# An antibody interface with the staphylococcal protein SA1788

The starting design was an antibody Fv whose heavy chain (HC) and light chain (LC) both sat against an SA1788 family PVL leukocidin-associated protein from *Staphylococcus*.

Target sequence: MTSKNKKRKYEKISQFESECLEKNGITKRLFYERVTRGWSREDAMTKPTKKRTSKSEEEKKLMTVNGIDDKTFRQRVYRKMDRKEAATRPKRRYNYKKD

Starting design: VH: QVQLVQSGAEVKKPGASVKVSCKASGYTFTKYEINWVRQATGQGLEWMGWMNLNNIFTGYAQKFQGRVTMTRNTSISTAYMELSSLRSEDTAVYYCARSPGIESLGDDIAMDVWGQGTTVTVSS VL: QSVLTQPPSVSAAPGQKVTISCSGSSSNIAGFDVYWYQQLPGTAPKLLIYSNDERPSGIPDRFSGSKSGTSATLGITGLQTGDEADYYCGTIDDPGDMDQVFGGGTKLTVL

In silico complex, binder last:
């Protein structure tokens, strides 16, 4: 983070920004989280929220049976694993001790 | 010997682009992911994104979305990171680092092998 | 300020013990594995701890990791002058669209 960006990201929400957030359906909490993560204030108050990929009832059942929690499934899908495999494959640990 | 060797230092003007290469040796390149991490002088580490080297899918950190492109050439075991519309704030050391490929090796994301770093200086 | 908060610096004498904290939230540290990197002056980072508390090959057992709730801790015992480095925690940050994030780093000085 540059020092300019740090100062700007901790500024209070202006009246204009508050109105923009409300118009765009973006919470103040999400706005600050975006700014903290290095987004410009303009992007933080205007970019739509990402639509979460819903899980099918089959995927939910597979996850429950196979012990796959929501965060693991979402990480696997983000990393572009096939969704059925993401819901079913046992969690695997990489052995960092062998090299 | 497992290693990642990066291309040499670059000096660029604002508005230009830079493409850094990262050549892997000593392991099966496409079983791993490559991450790109940068560090401005006297500052902390900043993750820029990753690439699955088998299927070419990428995840870019939101801060760099629209300015970063990650590619690879499997025949020479080399990954690339290109950053466009450079600004003085982009002056940093850029690292590549491998992490386990999710399809072949596992769910872990820790980066066990890092390149030596490539200094990119953006000055007017 | 980083999403993961680390003290900017810590110091202790050779042979002593030090801990380095990494404070996050339910959207990162609480749900995802924490890893630690050591960066010696002028070098690339080196993996020090993975899976919250595991050491890769070649890392001595005087380095340890732990996690509780939304915080993680790196412990270093038997401090040596060669341990002077910057230390970074890292994890997955869910509200950042599953981006990886690092703490701001902690400079360890061995006096």

Residues are numbered sequentially along each chain, without an antibody numbering scheme. All structures were modelled, and the effects on binding are computed estimates that no experiment has tested.

HC CDR3 lay across a basic, tyrosine-bearing surface, from target Arg76 and Arg79 in a helix to the loop carrying Arg92, Tyr94 and Tyr96. HC CDR2 covered target Tyr78 to Lys80, while acidic LC residues paired with target Arg37, Lys50, Arg74, Arg93 and Lys97. Each round altered the current lead, initially this design.

## The tyrosine loop and the light-chain rim

In round 1, HC D108L ranked lower than the start. The aspartate had rested against target Arg93, Tyr94 and Tyr96 and hydrogen-bonded to the Tyr94 backbone. A leucine side chain cannot make that bond, a plausible cause, although the variant could not be placed reliably.

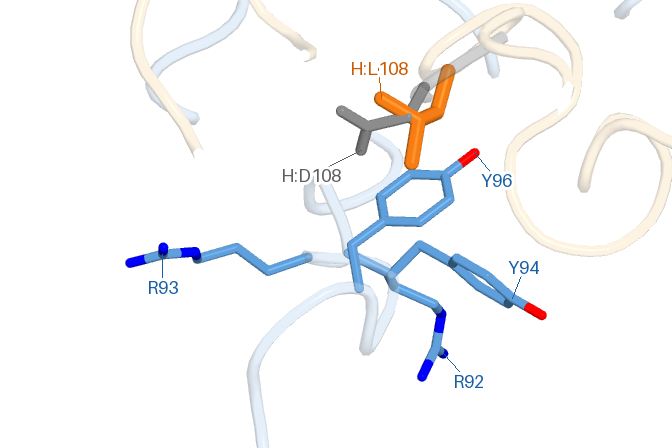
HC D108L, with the old side chain in gray, the new in orange, and target Arg92, Arg93, Tyr94 and Tyr96 in blue. These views use one predicted model apiece and draw its polar contacts as dashes; the text counts only contacts that most of the models share.

Round 2, HC A110M + LC S57Q, left predicted affinity about the same. Methionine reached target Tyr94 as well as Tyr96 but lacked alanine's backbone hydrogen bond to Tyr96. Glutamine only grazed target Lys97, where serine had packed. These changes may have offset one another, and neither swap was kept.

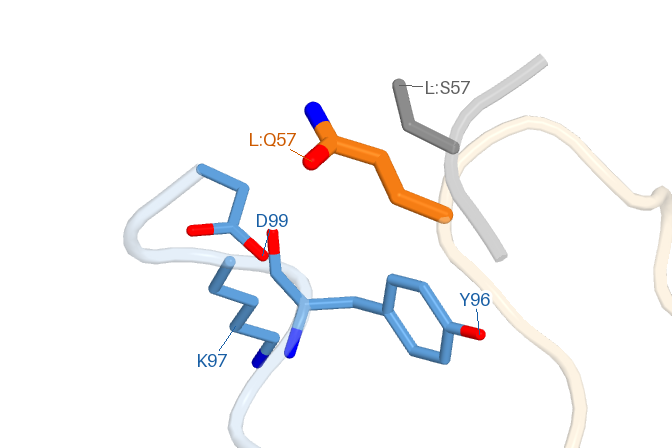
LC S57Q near target Tyr96, Lys97 and Asp99.

HC Y32T + LC D97S brought a predicted loss in round 3. HC Tyr32 had packed against and hydrogen-bonded to target Tyr94, and LC Asp97 had formed a salt bridge with target Lys50. Small neutral replacements would probably preserve neither interaction, but no dependable pose emerged to show this.

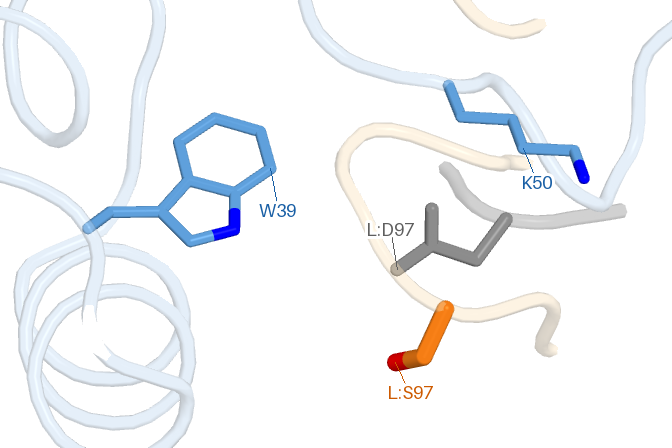
LC D97S beside target Trp39 and Lys50.

Predicted affinity also fell in round 4, with HC Y32R + HC D108I + LC Y50F + LC D97S. The replaced residues had engaged target Arg93, Tyr94, Tyr96 and Lys50, and the new arginine added positive charge against a basic partner. The pose was again uncertain, and no single swap could be blamed.

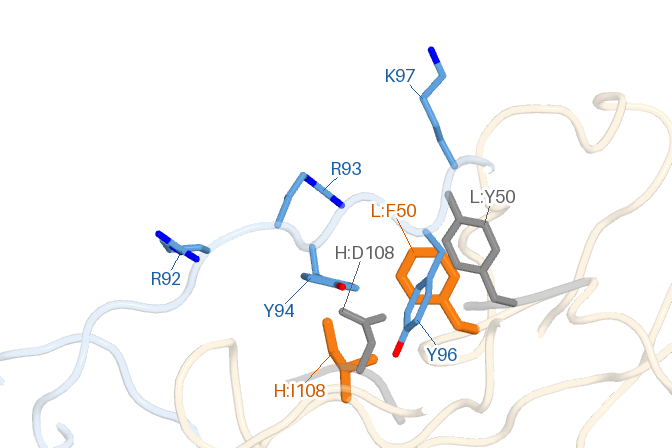
HC D108I + LC Y50F with target Arg93, Tyr94, Tyr96 and Lys97.

In round 5, LC S26W ranked higher and became the current lead. Tryptophan simply kept serine's backbone hydrogen bond to target Lys71, so its own contacts did not explain the result. Elsewhere, HC Tyr60, HC Gln62 and LC Ser27 gained hydrogen bonds to target Lys50, Pro48 and Arg37 respectively, while LC Asp97 lost its salt bridge.

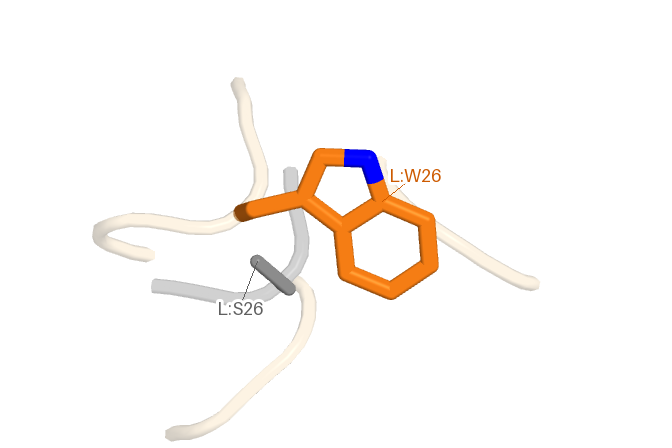
LC S26W, with no target residue near enough to be drawn.

## The helix around Arg79 and its flanks

Round 6 combined HC F57K + HC I102Y + LC N52D + LC D99E, and predicted affinity rose. All four were carried forward. HC Lys57 replaced phenylalanine's packing against target Lys80 with a hydrogen bond to its backbone. HC Tyr102 lay against target Arg79 and Met81, whose long side chains suit an aromatic ring, but gave up isoleucine's contacts with Arg76 and Arg89.

LC Asp52 formed a salt bridge with target Lys71, where asparagine had no regular partner. LC Glu99 lost aspartate's bridge to target Lys50 and merely brushed Tyr78. The predicted gain belonged to the set as a whole.

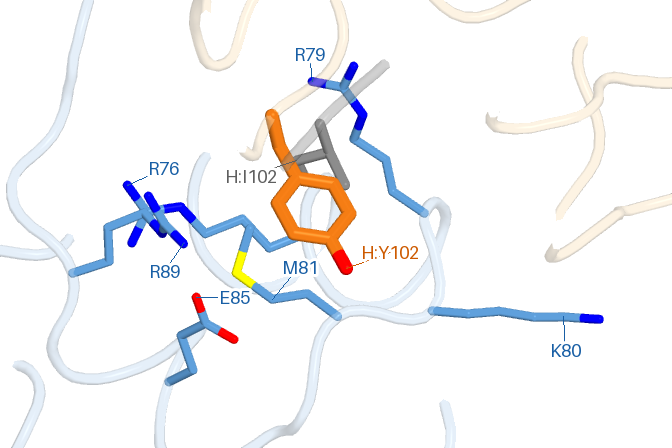
HC I102Y among target Arg76, Arg79, Met81 and Arg89.

A large predicted loss followed HC Y32E + HC Y102N + LC D52S + LC I92V in round 7. HC Glu32 scarcely reached target Tyr94, and HC Asn102 traded packing against target Arg79 and Met81 for a backbone hydrogen bond to Arg89. LC Ser52 dropped the bridge to target Lys71, and the shorter LC Val92 retained target Tyr78 but lost Gln75. Thinner packing at several sites probably contributed.

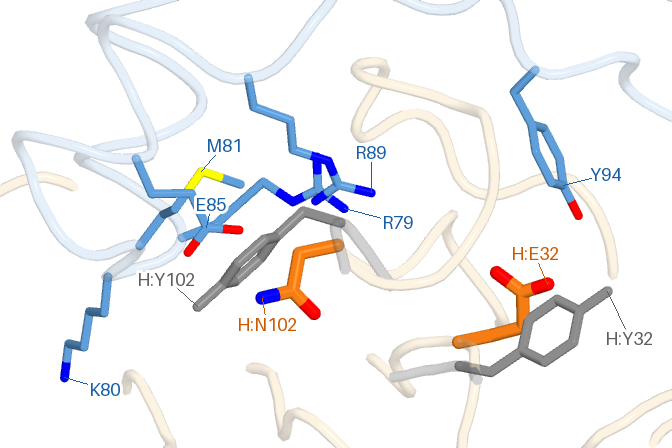
HC Y102N + HC Y32E with target Arg79, Met81, Arg89 and Tyr94.

In round 8, HC Y102D + HC D107E + LC S57E + LC D93W ranked level with the current lead and was set aside. HC Asp102 still packed against target Arg79 and Met81, suggesting that a ring was not essential. HC Glu107 kept the salt bridge to target Arg76 and added Arg89. LC Glu57 retained backbone pairing with target Tyr96 but not Lys98. LC Trp93 exchanged a salt bridge to target Arg37 for packing against target Glu33, Arg34 and Arg37.

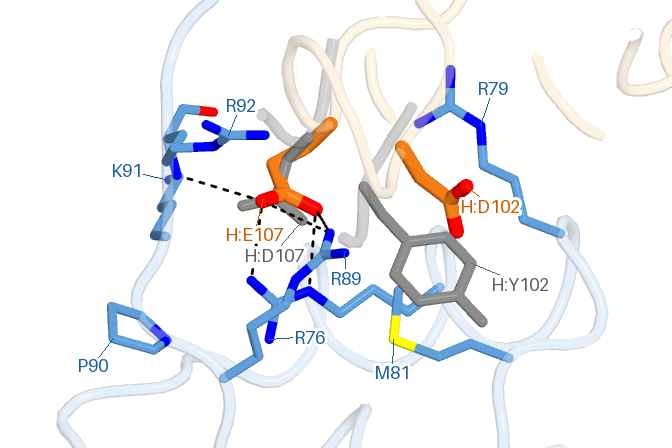
HC D107E + HC Y102D with target Arg76, Arg79, Met81, Arg89 and Arg92.

HC I109T + LC E99T made little predicted difference in round 9 and was not adopted. HC Thr109 preserved isoleucine's contact with target Arg79 and added Tyr78, while LC residue 99 remained at the fringe of that tyrosine. The glutamate's charge therefore seemed dispensable.

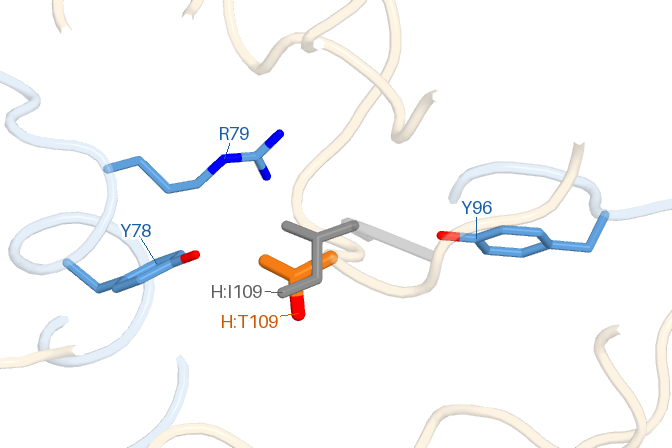
HC I109T beside target Tyr78, Arg79 and Tyr96.

## The base of heavy-chain CDR3

With HC P100W in round 10, predicted affinity fell sharply. Proline had fitted against target Tyr94 and Tyr96, whereas tryptophan met Asn95 and Tyr96, keeping the backbone bond to Arg79. Target Tyr94 also lost its contacts with HC Tyr32 and HC Arg98. The bulky ring apparently disrupted a site that compact proline had supported.

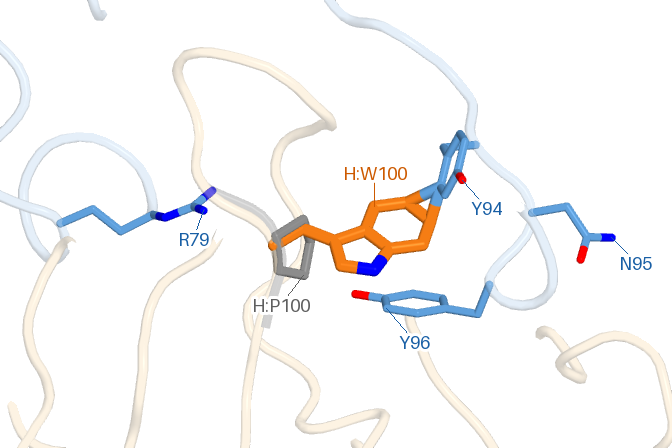
HC P100W with target Arg79, Tyr94, Asn95 and Tyr96.

Round 11, HC D112N + LC D93A, ranked about the same, so the current lead stood. HC Asn112 stayed against target Tyr96 and hydrogen-bonded to Asp99, an easier partner for an amide than for another acid. LC Ala93 gave up the salt bridge to target Arg37. The effects were perhaps small or mutually cancelling.

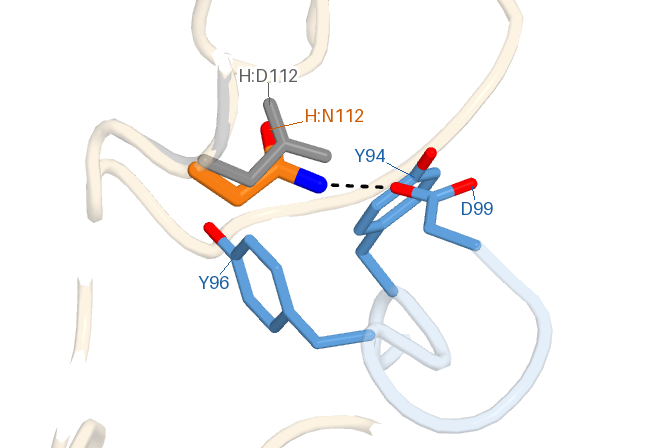
HC D112N near target Tyr94, Tyr96 and Asp99, with the old binder overlaid on the new pose.

## The light-chain loops

In round 12, HC L105G + LC G31S + LC P95S + LC M98F ranked lower. HC Gly105 replaced leucine's packing against target Tyr94 with a bond between backbones. LC Ser31 made firmer contact with target Arg74, and LC Ser95 hydrogen-bonded to target Arg37, where proline had packed. LC Phe98 kept target Val77 and Tyr78 but exchanged Arg74 for Thr53. Uncovering Tyr94 was one possible cause.

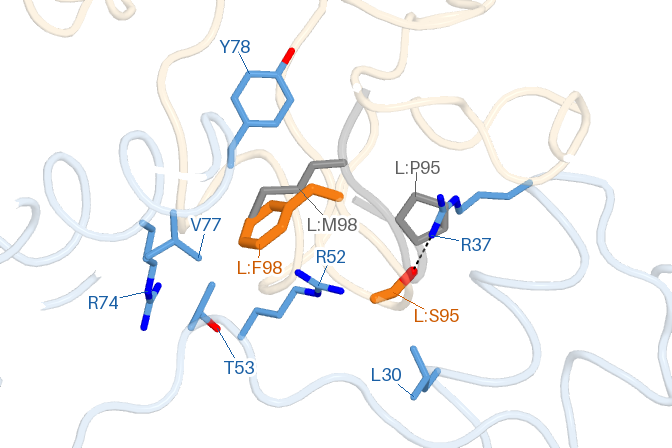
LC M98F + LC P95S with target Arg37, Thr53, Arg74, Val77 and Tyr78.

Predicted affinity held steady under LC D52K in round 13, and aspartate was retained. The charge reversal removed the salt bridge to target Lys71 and left lysine without a stable partner, implying that this bridge contributed little.

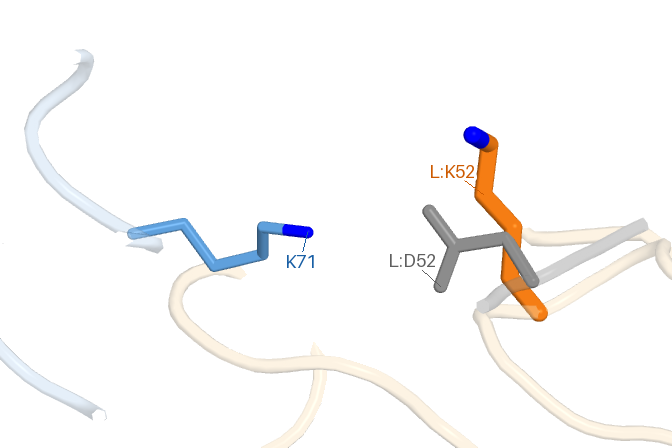
LC D52K beside target Lys71.

Round 14, LC W26S + LC P95S, gave a predicted gain and became the current lead. Restoring LC Ser26 removed the packing that tryptophan had by then acquired against target Arg29, and LC Ser95 shed proline's contacts with target Arg34 and Arg37. Neither serine engaged the target consistently, so the contacts left the improvement unexplained. Set against round 5, the result suggested that the preference at LC position 26 depended on the surrounding sequence.

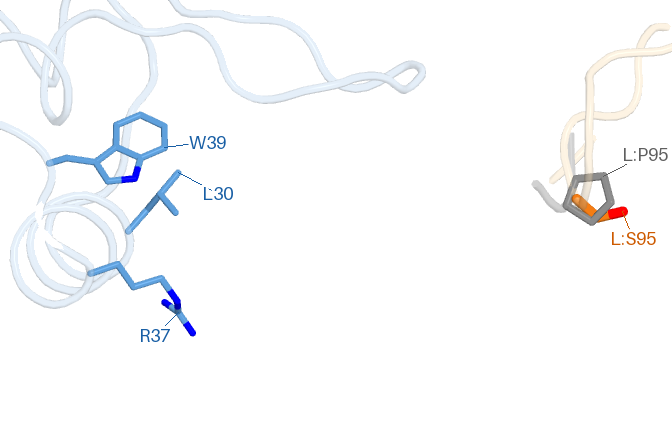
LC P95S with target Leu30, Arg37 and Trp39.

## The heavy-chain CDR3 tip and CDR2

HC Y102K + HC G106Q ranked far lower in round 15. HC Lys102 kept the packing against target Arg79 and Met81 and added a salt bridge to Glu85. HC Gln106 retained glycine's backbone bond to target Arg79 and pressed against Tyr94, which lost contact with HC Tyr32. That separation, also seen in rounds 7 and 10, may have outweighed the new bridge.

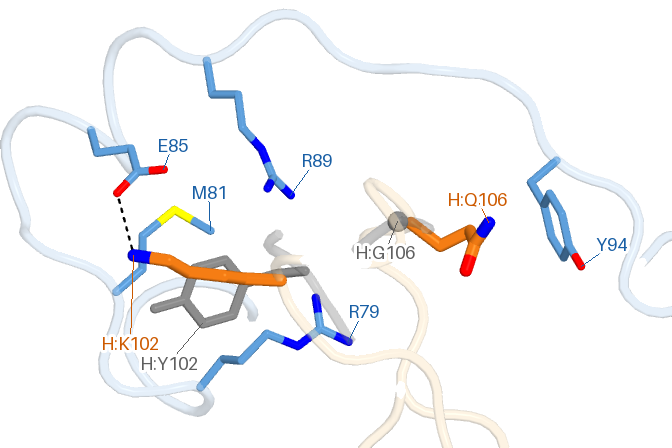
HC Y102K + HC G106Q with target Arg79, Met81, Glu85 and Tyr94, the old binder overlaid on the new pose.

In round 16, HC W50Y + HC L105W produced a predicted loss. HC Trp50 had spanned target Tyr78, Arg79 and Lys80, whereas the smaller tyrosine engaged only Tyr78, through packing and a bond to its backbone. HC Trp105 still covered target Tyr94 but lost leucine's backbone bond to Arg92. Either swap could have been responsible.

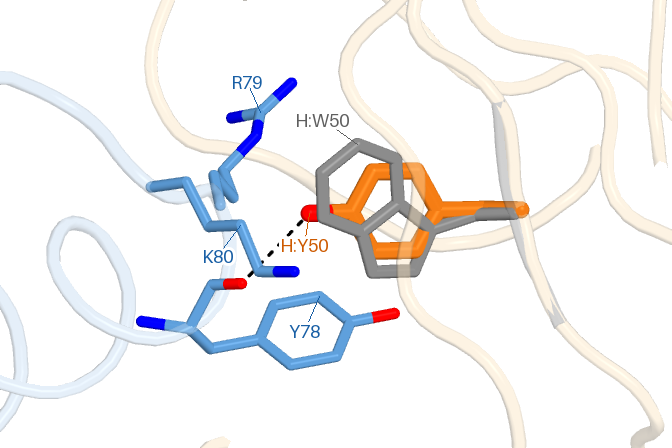
HC W50Y against target Tyr78, Arg79 and Lys80, with the old binder overlaid on the new pose.

## The interface as a whole

The round 14 design was the best of the series and ranked far higher than the start, with moderate confidence in its predicted interface. It carried HC F57K + HC I102Y + LC N52D + LC P95S + LC D99E.

Final design: VH: QVQLVQSGAEVKKPGASVKVSCKASGYTFTKYEINWVRQATGQGLEWMGWMNLNNIKTGYAQKFQGRVTMTRNTSISTAYMELSSLRSEDTAVYYCARSPGYESLGDDIAMDVWGQGTTVTVSS VL: QSVLTQPPSVSAAPGQKVTISCSGSSSNIAGFDVYWYQQLPGTAPKLLIYSDDERPSGIPDRFSGSKSGTSATLGITGLQTGDEADYYCGTIDDSGDMEQVFGGGTKLTVL

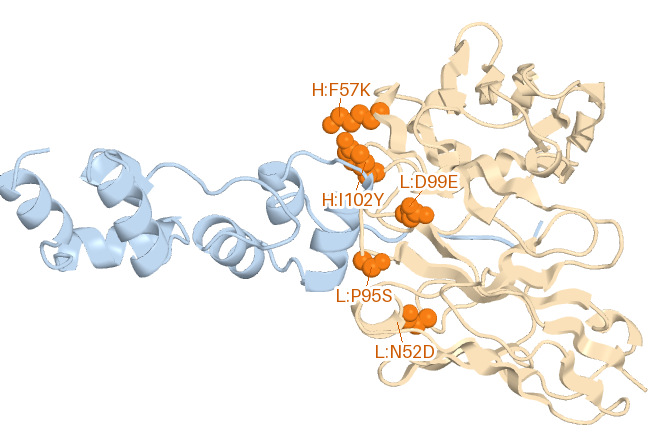
The final complex, with the target in pale blue, the binder in pale orange and side chains differing from the start as orange spheres.

The predictions favored, above all, a close fit around target Tyr94 and Tyr96: tyrosine at HC 32, compact proline at HC 100 and hydrogen-bonding aspartate at HC 108. Every large predicted loss coincided with a weakened or broken contact between HC 32 and target Tyr94. Leucine at HC 105 and glycine at HC 106 also appeared preferable, although these positions, like HC 32, were varied only in combination.

Along the target helix, the favored designs had broad tryptophan packing at HC 50, acids at HC 33 and HC 107 facing target Arg79 and Arg76, and a side chain at HC 102, such as tyrosine, covering target Arg79 and Met81. Charges at LC 52, 93 and 99 seemed to matter less, and the best design had small serines at LC 26 and 95. The models argued against bulk at HC 100, a hydrophobic residue at HC 108, and added contacts that came at the expense of the fit around target Tyr94.